Mutational analysis of a nanobody designed against a thiamine biosynthesis protein

The target is a thiamine biosynthesis protein from Eustigmatophyceae, or possibly one domain of it.

Target sequence: MKKKIYTNSGTWILINGEVYITNYTINLDQLFEFFNINKSLLITEYNQVILKPLLCSKTFLGSFDRIEFVTIVGGG

Starting binder, a nanobody numbered sequentially along its chain: QVQLQESGGGLVQAGGSLRVSCAASGRTLSLYVVAWFRQAPGKEREFLAAMDRDDETYYGDSVRGRFTISRDYAKNSVDLQLDGLRPEDTAVYYCAALHSRLITLNFKRWAYWGQGTQVTVSS

Modelled complex:
């Protein structure tokens, strides 16, 4: 990460290695909506812990949270 | 559908100041996160500053303390005050808008763009 954003407020989130910032309370389902992602087709890693899709609406994002979306790829 | 137009670019001496403005039509900017980016020759668009829908400000590290973003509701515009200009600030300055609760440095995520205004800083 070569650049940082400076602000007096806001929640800073890393999503697939990229920085996103918001002043709003957001859960993972709202994040899937932002990216237009079908959560059933992905593995979601929240702070290095794999989350089941059922938990995404209960998982709220805080500062310096790390989210990784990993595509489920069929065997070759 | 918002339409954006930048103005205020020009030639300025190093150490000088310039104010660029982003005027919107079609929609009020109060519904959008608005950002300024710039693009120097041969480089990708670089995030400079943003203002969210609640007027909170966000600045890129390279311009922290030198550039100031502000909003004018009466003119439906968002301005960037450029102070302490250096030759490396020479670029086309772009206004962008997004109907979102998230701010990102990734220029590819921003939906609406102006045509840009050239800022040239002489040594």
């Amino acid at each position: 990460m070569k650049k940082k954003i400076y602000t007096n407020s806001g929640t800073w989130i890393l999503i697939n290695g990229e920085v996103y910032i918001t002043n709003y309370t957001i859960n993972l389902d709202q994040l899937f909506e932002f990216f237009n992602i079908n959560k059933s087709l992905l593995i979601t890693e929240y702070n290095q812990v794999i989350l089941k899709p059922l938990l995404c609406s209960k998982t709220f994002l805080g500062s310096f949270d790390r989210i990784e979306f990993v595509t489920i790829v069929g065997g070759g | 559908q918002v339409q954006l137009q930048e103005s205020g670019g020009g030639l300025v001496q190093a150490g000088g100041s310039l104010r660029v403005s982003c005027a919107a039509s079609g929609r009020t900017l109060s519904l959008y996160v608005v950002a300024w980016f710039r693009q120097a020759p041969g480089k990708e668009r670089e995030f400079l500053a943003a203002m969210d829908r609640d007027d909170e400000t966000y600045y890129g590290d390279s311009v922290r303390g030198r550039f100031t973003i502000s909003r004018d509701y009466a003119k439906n515009s968002v301005d960037l005050q450029l102070d302490g200009l250096r030759p490396e600030d020479t670029a086309v300055y772009y206004c962008a808008a997004l109907h979102s609760r998230l701010i990102t440095l990734n220029f590819k995520r921003w939906a609406y763009w102006g045509q840009g205004t050239q800022v040239t800083v002489s040594s």

All structures and effects on binding described here are predicted by computation, and none has been measured experimentally.

(1) The starting binder receives p.Glu56Arg, p.Arg101Tyr, p.Ile103Pro and p.Arg109Lys. Glu56 hydrogen-bonds to target Ser9, Arg101 lies against target Tyr24, and Arg109 touches target Phe35. The backbones of Arg101 and Ile103 hydrogen-bond to target Thr22 and Ile21, respectively. The combination is computed to be unfavorable, so the starting design remains the running best. The mutant cannot be placed reliably on the target. Proline lacks an amide hydrogen and may disturb the backbone pairing at position 103, although the other mutations could contribute.

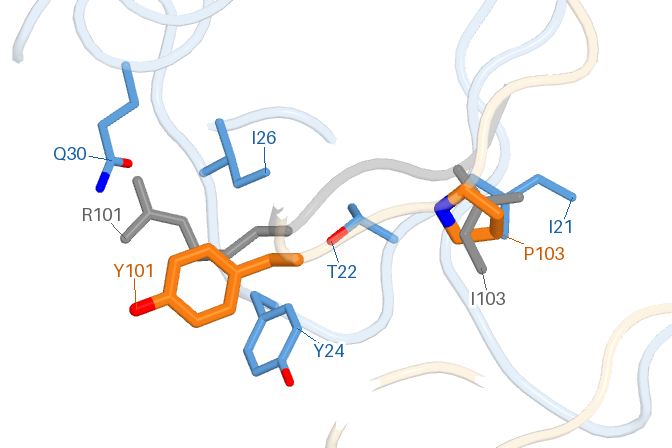
Binder p.Arg101Tyr and p.Ile103Pro, overlaid on the earlier pose, with old side chains gray, new ones orange, and target Ile21, Thr22 and Tyr24 blue. In every panel, a dashed line is a polar contact in that particular model; the text counts only contacts that most of the models share.

(2) This mutant combines p.Asp52Glu, p.Tyr59Ser and p.Thr104Gln. Asp52 hydrogen-bonds to target Asn23, Tyr59 pairs its backbone with that of target Tyr6, and Thr104 rests on target Tyr20. The predicted effect is negative. No dependable binding geometry emerges. The longer side chains at 52 and 104 may fit poorly where short ones already reach the target.

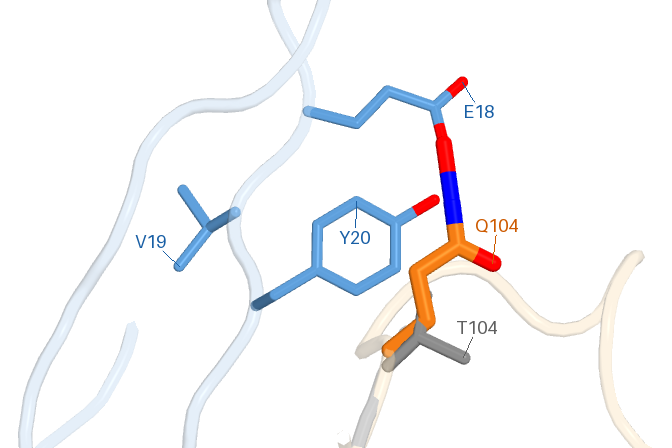
Binder p.Thr104Gln beside target Glu18, Val19 and Tyr20.

(3) Mutations p.Arg101Tyr and p.Arg109Tyr replace the CDR3 arginines that contact target Thr22 and Tyr24 (Arg101) and target Phe35 (Arg109). Together they are predicted to destabilize the complex. The new contacts are uncertain, but rigid, neutral rings may substitute poorly for flexible, charged chains, even beside aromatic partners.

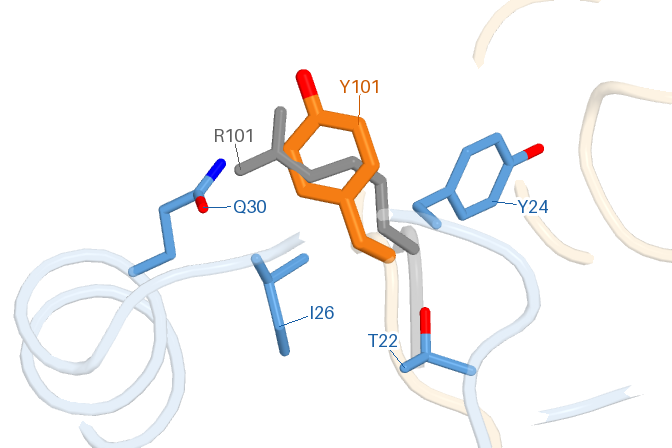
Binder p.Arg101Tyr with target Thr22, Tyr24, Ile26 and Gln30.

(4) Mutations p.Glu56Asn and p.Ile103Val shorten the residues that hydrogen-bond to target Ser9 and the target Ile21 backbone, respectively. The pair is computed to be favorable, and this mutant becomes the running best. Asn56 settles against target Asn23, Val103 preserves the backbone pairing, and binder Tyr58 gains a hydrogen bond to the target Asn23 backbone. CDR2 may now fit more closely, while valine retains the β-branching that suits a strand. Neither mutation can be credited alone.

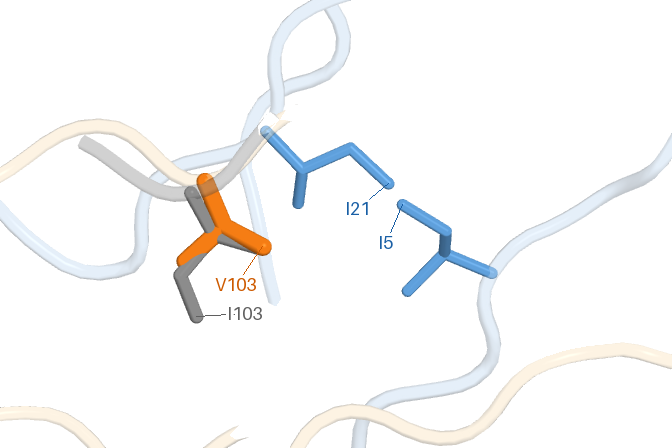
Binder p.Ile103Val near target Ile5 and Ile21.

(5) The running best receives p.Asp52Glu, p.Tyr59Trp, p.Asn106Ile and p.Arg109Asn. In this background, Asp52 touches target Tyr24, Tyr59 pairs with the target Tyr6 backbone, and Asn106 hydrogen-bonds to target Glu18. Arg109 forms a salt bridge with that glutamate, hydrogen-bonds to target Tyr20 and touches target Phe35. The predicted effect is strongly negative. The binder's placement is unresolved, but depriving target Glu18 of its polar partners is a plausible cause.

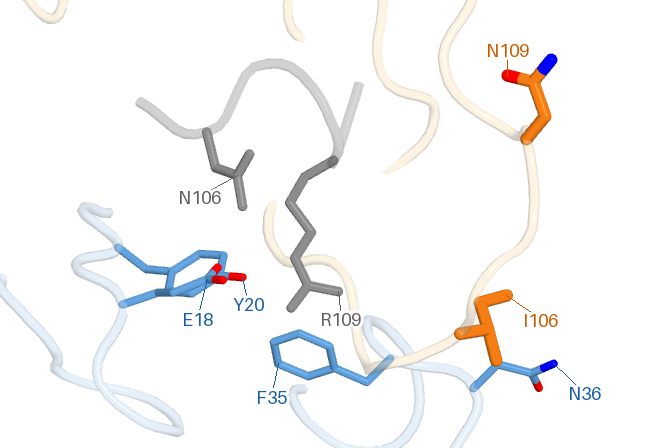
Binder p.Arg109Asn and p.Asn106Ile, overlaid on the earlier pose, with target Glu18, Tyr20 and Phe35.

(6) Mutations p.Arg101Lys and p.Leu102Asn alter adjacent CDR3 residues. Arg101 contacts target Thr22, Tyr24 and Ile26, while Leu102 sits between the target's strand (Tyr20, Thr22) and helix (Leu31, Phe34). This mutant is computed to be highly unfavorable. It yields no trustworthy model of the complex. The likeliest explanation is that a polar amide cannot replace leucine in this largely hydrophobic site, although the lysine's share is unknown.

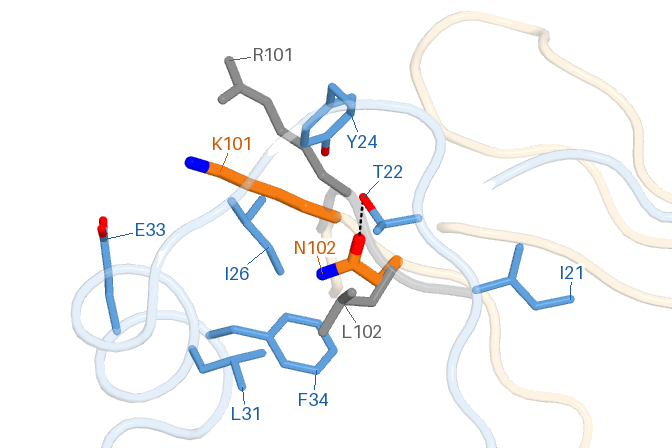
Binder p.Leu102Asn and p.Arg101Lys among target Thr22, Tyr24, Ile26, Leu31 and Phe34.

(7) Here p.Arg101Pro accompanies p.Arg109Asn. Arg101 lies along target Tyr24 and Ile26 with its backbone bonded to target Thr22, and Arg109 engages target Glu18, Tyr20 and Phe35. The mutations are predicted to destabilize the complex. No clear arrangement is obtained. Asparagine cannot form the salt bridge, which may matter, but its effect is inseparable here from that of proline.

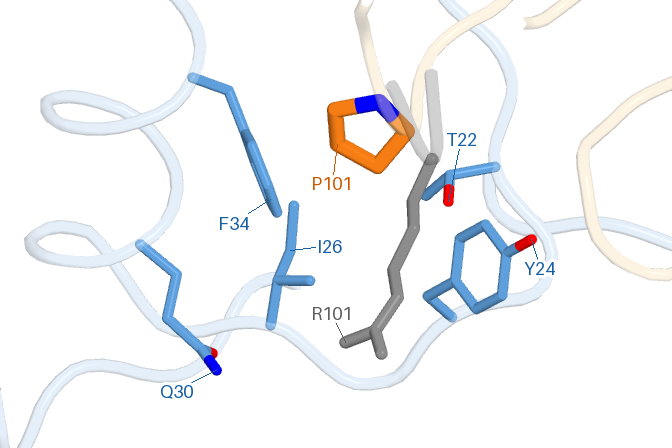
Binder p.Arg101Pro with target Thr22, Tyr24, Ile26 and Phe34.

(8) This mutant carries p.Leu98Ser, p.Ser100Thr and p.Arg101Pro. Leu98 and Ser100 touch target Phe34, and Arg101 contacts target Thr22, Tyr24 and Ile26. The predicted effect is positive, and all three mutations enter the running best. Ser98 makes no lasting contact, Thr100 stays on target Phe34, and Pro101 meets target Tyr24 and Phe34 while keeping the backbone bond to target Thr22. Binder Leu102 and Arg109 gain packing against target Phe35 and Tyr20, respectively, although binder Tyr58 loses its bond to the target Asn23 backbone. Proline may stiffen CDR3 in a shape that suits the helix. Its acceptance here hints that p.Arg109Asn burdens mutant 7, or that proline needs these neighboring changes.

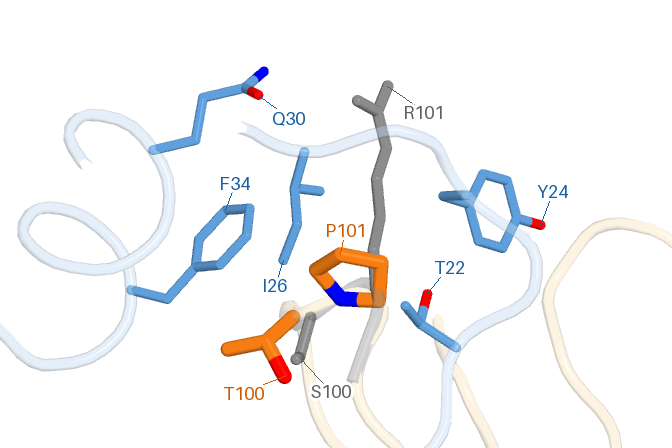
Binder p.Arg101Pro and p.Ser100Thr with target Thr22, Tyr24, Ile26 and Phe34.

(9) Mutations p.Arg53Ile, p.Tyr58Leu and p.Pro101Trp are made together. The Arg53 backbone bonds to target Tyr24. Tyr58 covers target Ile5, Thr7 and Ile21 and hydrogen-bonds to target Asn23, and Pro101 contacts target Thr22, Tyr24 and Phe34. The set is predicted to destabilize the complex severely. Its contacts cannot be assigned with confidence. Leucine lacks tyrosine's ring and hydroxyl, and tryptophan may be too bulky at 101.

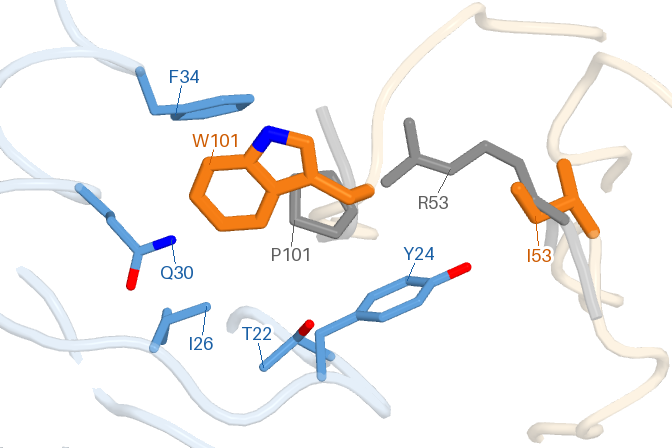
Binder p.Pro101Trp and p.Arg53Ile near target Thr22, Tyr24, Ile26 and Phe34.

(10) The mutations are p.Asp52Lys, p.Tyr58Trp and p.Arg109Lys. Asp52 touches target Tyr24, Tyr58 spans target Ile5, Thr7, Ile21 and Asn23, and Arg109 contacts target Tyr20 and Phe35. The result is computed to be very unfavorable. The binder shifts: Lys52 reaches target Asn23 and the Ser9 backbone, Trp58 lies on target Asn8 to Gly10, Trp12 and Ile21, and Lys109 only grazes target Glu18 and Tyr20. Despite some gains elsewhere, binder Phe47 leaves target Ile5 and binder Asp54 loses its hydrogen bonds to target Tyr24. The larger CDR2 side chains may push the interface out of register.

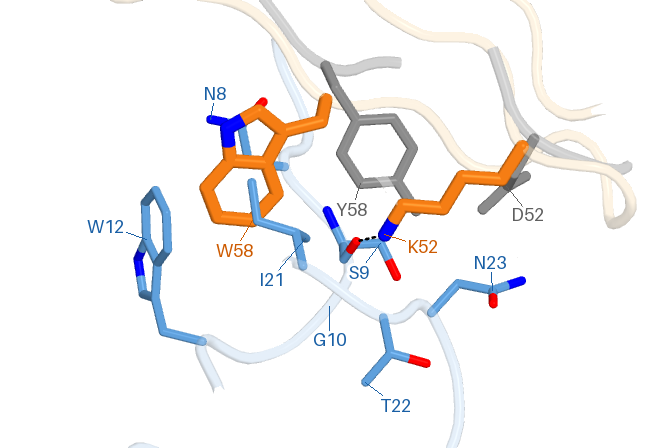
Binder p.Tyr58Trp and p.Asp52Lys with target Asn8, Ser9, Trp12, Ile21 and Asn23.

(11) This mutant combines p.Asp52Tyr, p.Leu102Ala, p.Leu105Phe and p.Asn106Arg. Asp52 touches target Tyr24, and Leu102 nestles among target Tyr20, Thr22, Phe34 and Phe35. Leu105 rests on target Lys3 and Ile5, and Asn106 hydrogen-bonds to target Glu18. A large negative effect is predicted. No convincing orientation is found. Alanine probably leaves the hydrophobic site underfilled, and the enlarged side chains may add crowding.

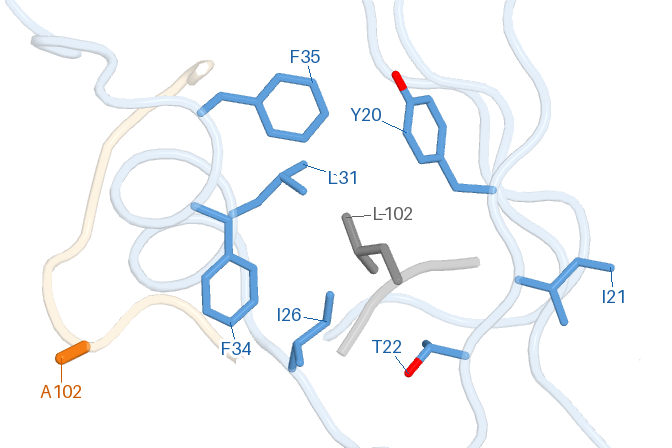
Binder p.Leu102Ala, overlaid on the earlier pose, with target Tyr20, Thr22, Phe34 and Phe35.

(12) Mutation p.Arg53Leu changes a residue whose backbone bonds to target Tyr24, and p.Leu105Asp changes one lying against target Lys3 and Ile5. The predicted effect is roughly neutral, and the running best is unchanged. Leu53 keeps the backbone bond and Asp105 still touches target Ile5, while binder Arg109 loses contact with target Phe35. Neither original side chain appears essential, unless opposing effects cancel.

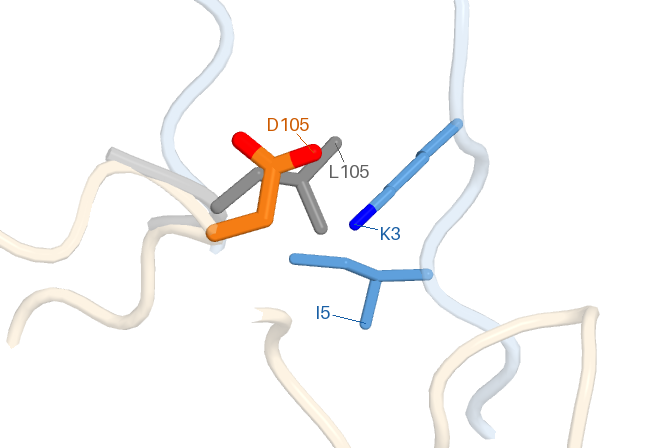
Binder p.Leu105Asp beside target Lys3 and Ile5.

(13) The running best receives p.Arg53Ile, p.Asp54Gly, p.Tyr58Leu and p.Leu105Met. Arg53 and Asp54 hydrogen-bond to target Tyr24, Tyr58 contacts target Ile5, Thr7, Ile21 and Asn23, and Leu105 touches target Lys3 and Ile5. The mutant is computed to be unfavorable. Ile53 leans on target Tyr24, Gly54 keeps only a backbone bond to it, Leu58 meets target Asn8 and Ile21, and Met105 has no persistent partner. Binder Phe47 leaves target Ile5, and binder Thr57 and Tyr59 lose their backbone bonds to target Thr7 and Tyr6. These losses suggest that Tyr58 helps hold the binder against the target's N-terminal segment.

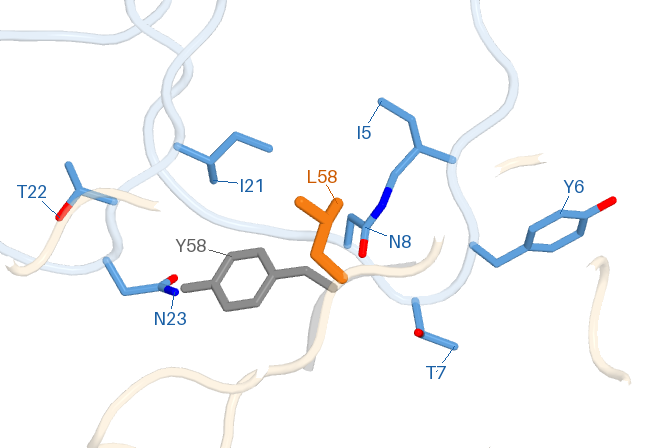
Binder p.Tyr58Leu with target Ile5, Thr7, Asn8, Ile21 and Asn23.

(14) The mutations are p.Val33Ile, p.Arg53Leu, p.Asp54Gly and p.Arg109Asn. Val33 has no consistent target contact, Arg53 and Asp54 bond to target Tyr24, and Arg109 contacts target Tyr20 and Phe35. They are predicted to destabilize the complex. Ile33 remains unengaged, Leu53 and Gly54 retain their backbone bonds, Asn109 holds only target Tyr20, and binder Asp52 gains a hydrogen bond to target Asn23. Since Leu53 is tolerated in mutant 12, the cost more likely comes from losing the Asp54 or Arg109 side chain.

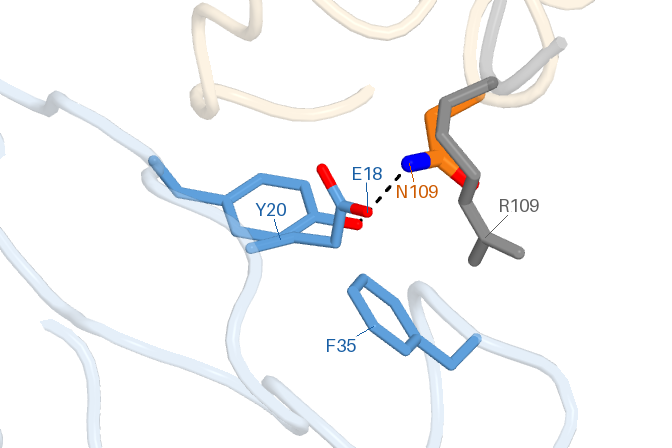
Binder p.Arg109Asn with target Glu18, Tyr20 and Phe35.

(15) This mutant joins p.Leu31Asp and p.Pro101Gly to the reversions p.Ser98Leu and p.Val103Ile. Binder Leu31 and Ser98 lack stable contacts, Pro101 meets target Thr22, Tyr24 and Phe34, and Val103 pairs with target Ile21. The predicted effect is negative. Asp31 finds no partner, Leu98 merely brushes target Phe34, and Ile103 adds packing against target Ile21. Gly101 retains only the backbone bond, and binder Leu102 exchanges target Phe35 for target Ile26. Glycine may loosen the loop as well as remove proline's contact surface.

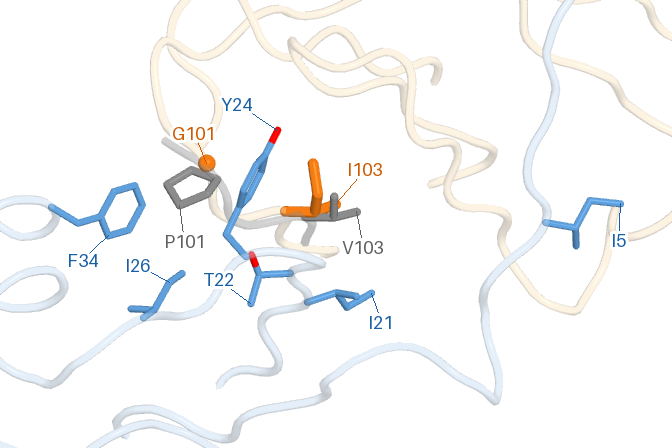
Binder p.Pro101Gly and p.Val103Ile near target Ile21, Thr22, Tyr24 and Phe34.

(16) Mutations p.Leu29Ser, p.Leu31Ile, p.Leu105Asp and p.Phe107Tyr are made together. Of the original residues, only Leu105 consistently touches the target, at Lys3 and Ile5. The set is predicted to stabilize the complex, and this mutant becomes the running best. Asp105 touches target Ile5, the other new residues make no regular contact, and binder Arg109 loses its packing against target Tyr20 and Phe35. These contacts do not explain the gain. Because Asp105 also occurs in the neutral mutant 12, indirect effects of the other mutations are possible.

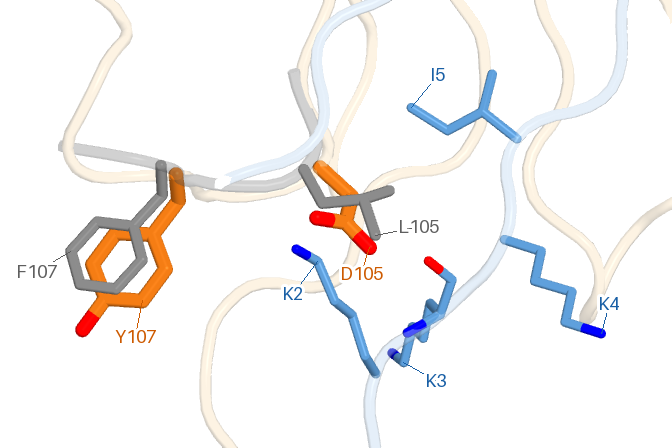
Binder p.Leu105Asp and p.Phe107Tyr with target Lys2, Lys3, Lys4 and Ile5.

(17) This mutant carries p.Leu102Lys, p.Asp105Tyr and p.Arg109Asn. Leu102 sits among target Tyr20, Thr22, Ile26 and Phe35, Asp105 touches target Ile5, and Arg109 forms a salt bridge with target Glu18. The combination is computed to be strongly unfavorable. Its binding mode is undetermined. Placing a charge in the hydrophobic site while removing the salt bridge could account for the result.

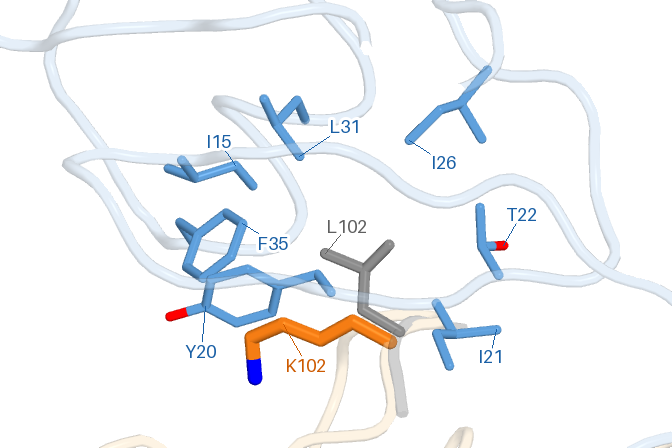
Binder p.Leu102Lys among target Tyr20, Thr22, Ile26, Leu31 and Phe35.

The best design overall is mutant 16, which accumulates p.Leu29Ser, p.Leu31Ile, p.Glu56Asn, p.Leu98Ser, p.Ser100Thr, p.Arg101Pro, p.Ile103Val, p.Leu105Asp and p.Phe107Tyr. It is computed to be far more favorable than the starting design, and its interface is predicted with moderate confidence.

Final binder sequence: QVQLQESGGGLVQAGGSLRVSCAASGRTSSIYVVAWFRQAPGKEREFLAAMDRDDNTYYGDSVRGRFTISRDYAKNSVDLQLDGLRPEDTAVYYCAASHTPLVTDNYKRWAYWGQGTQVTVSS

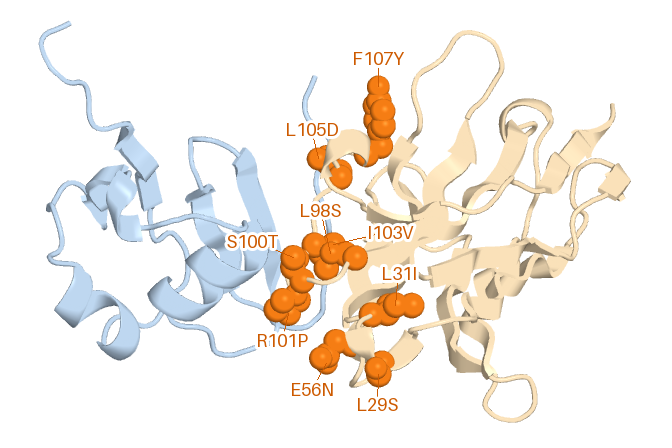
The final complex, with the target pale blue, the binder pale orange and side chains that differ from the start as orange spheres.

The predictions favor a binder that combines backbone hydrogen bonds with closely fitted side chains, although every preference is inferred from combined mutations. In CDR3, they favor hydrophobic Leu102 between the target's strand and helix, flanked by compact Pro101 against target Tyr24 and Phe34 and β-branched Val103 paired with target Ile21. Thr100 and Thr104 rest on target Phe34 and Tyr20, while polar Asn106 and long, cationic Arg109 serve target Glu18. In CDR2, they favor aromatic Tyr58 over target Ile5, Thr7 and Ile21, with short, polar Asp52, Asp54 and Asn56 around target Asn23 and Tyr24. The backbones of binder Thr57, Tyr59 and Asp61 secure the target's N-terminal segment, assisted by framework Glu46, Phe47 and Arg64.

Binder positions 53 and 105 appear more tolerant. The predictions disfavor mutants with a small, polar or charged residue at 102, proline at 103, glycine or an aromatic ring at 101, a larger residue at 52, glycine at 54, or any of the tested replacements for Tyr58, Asn106 and Arg109.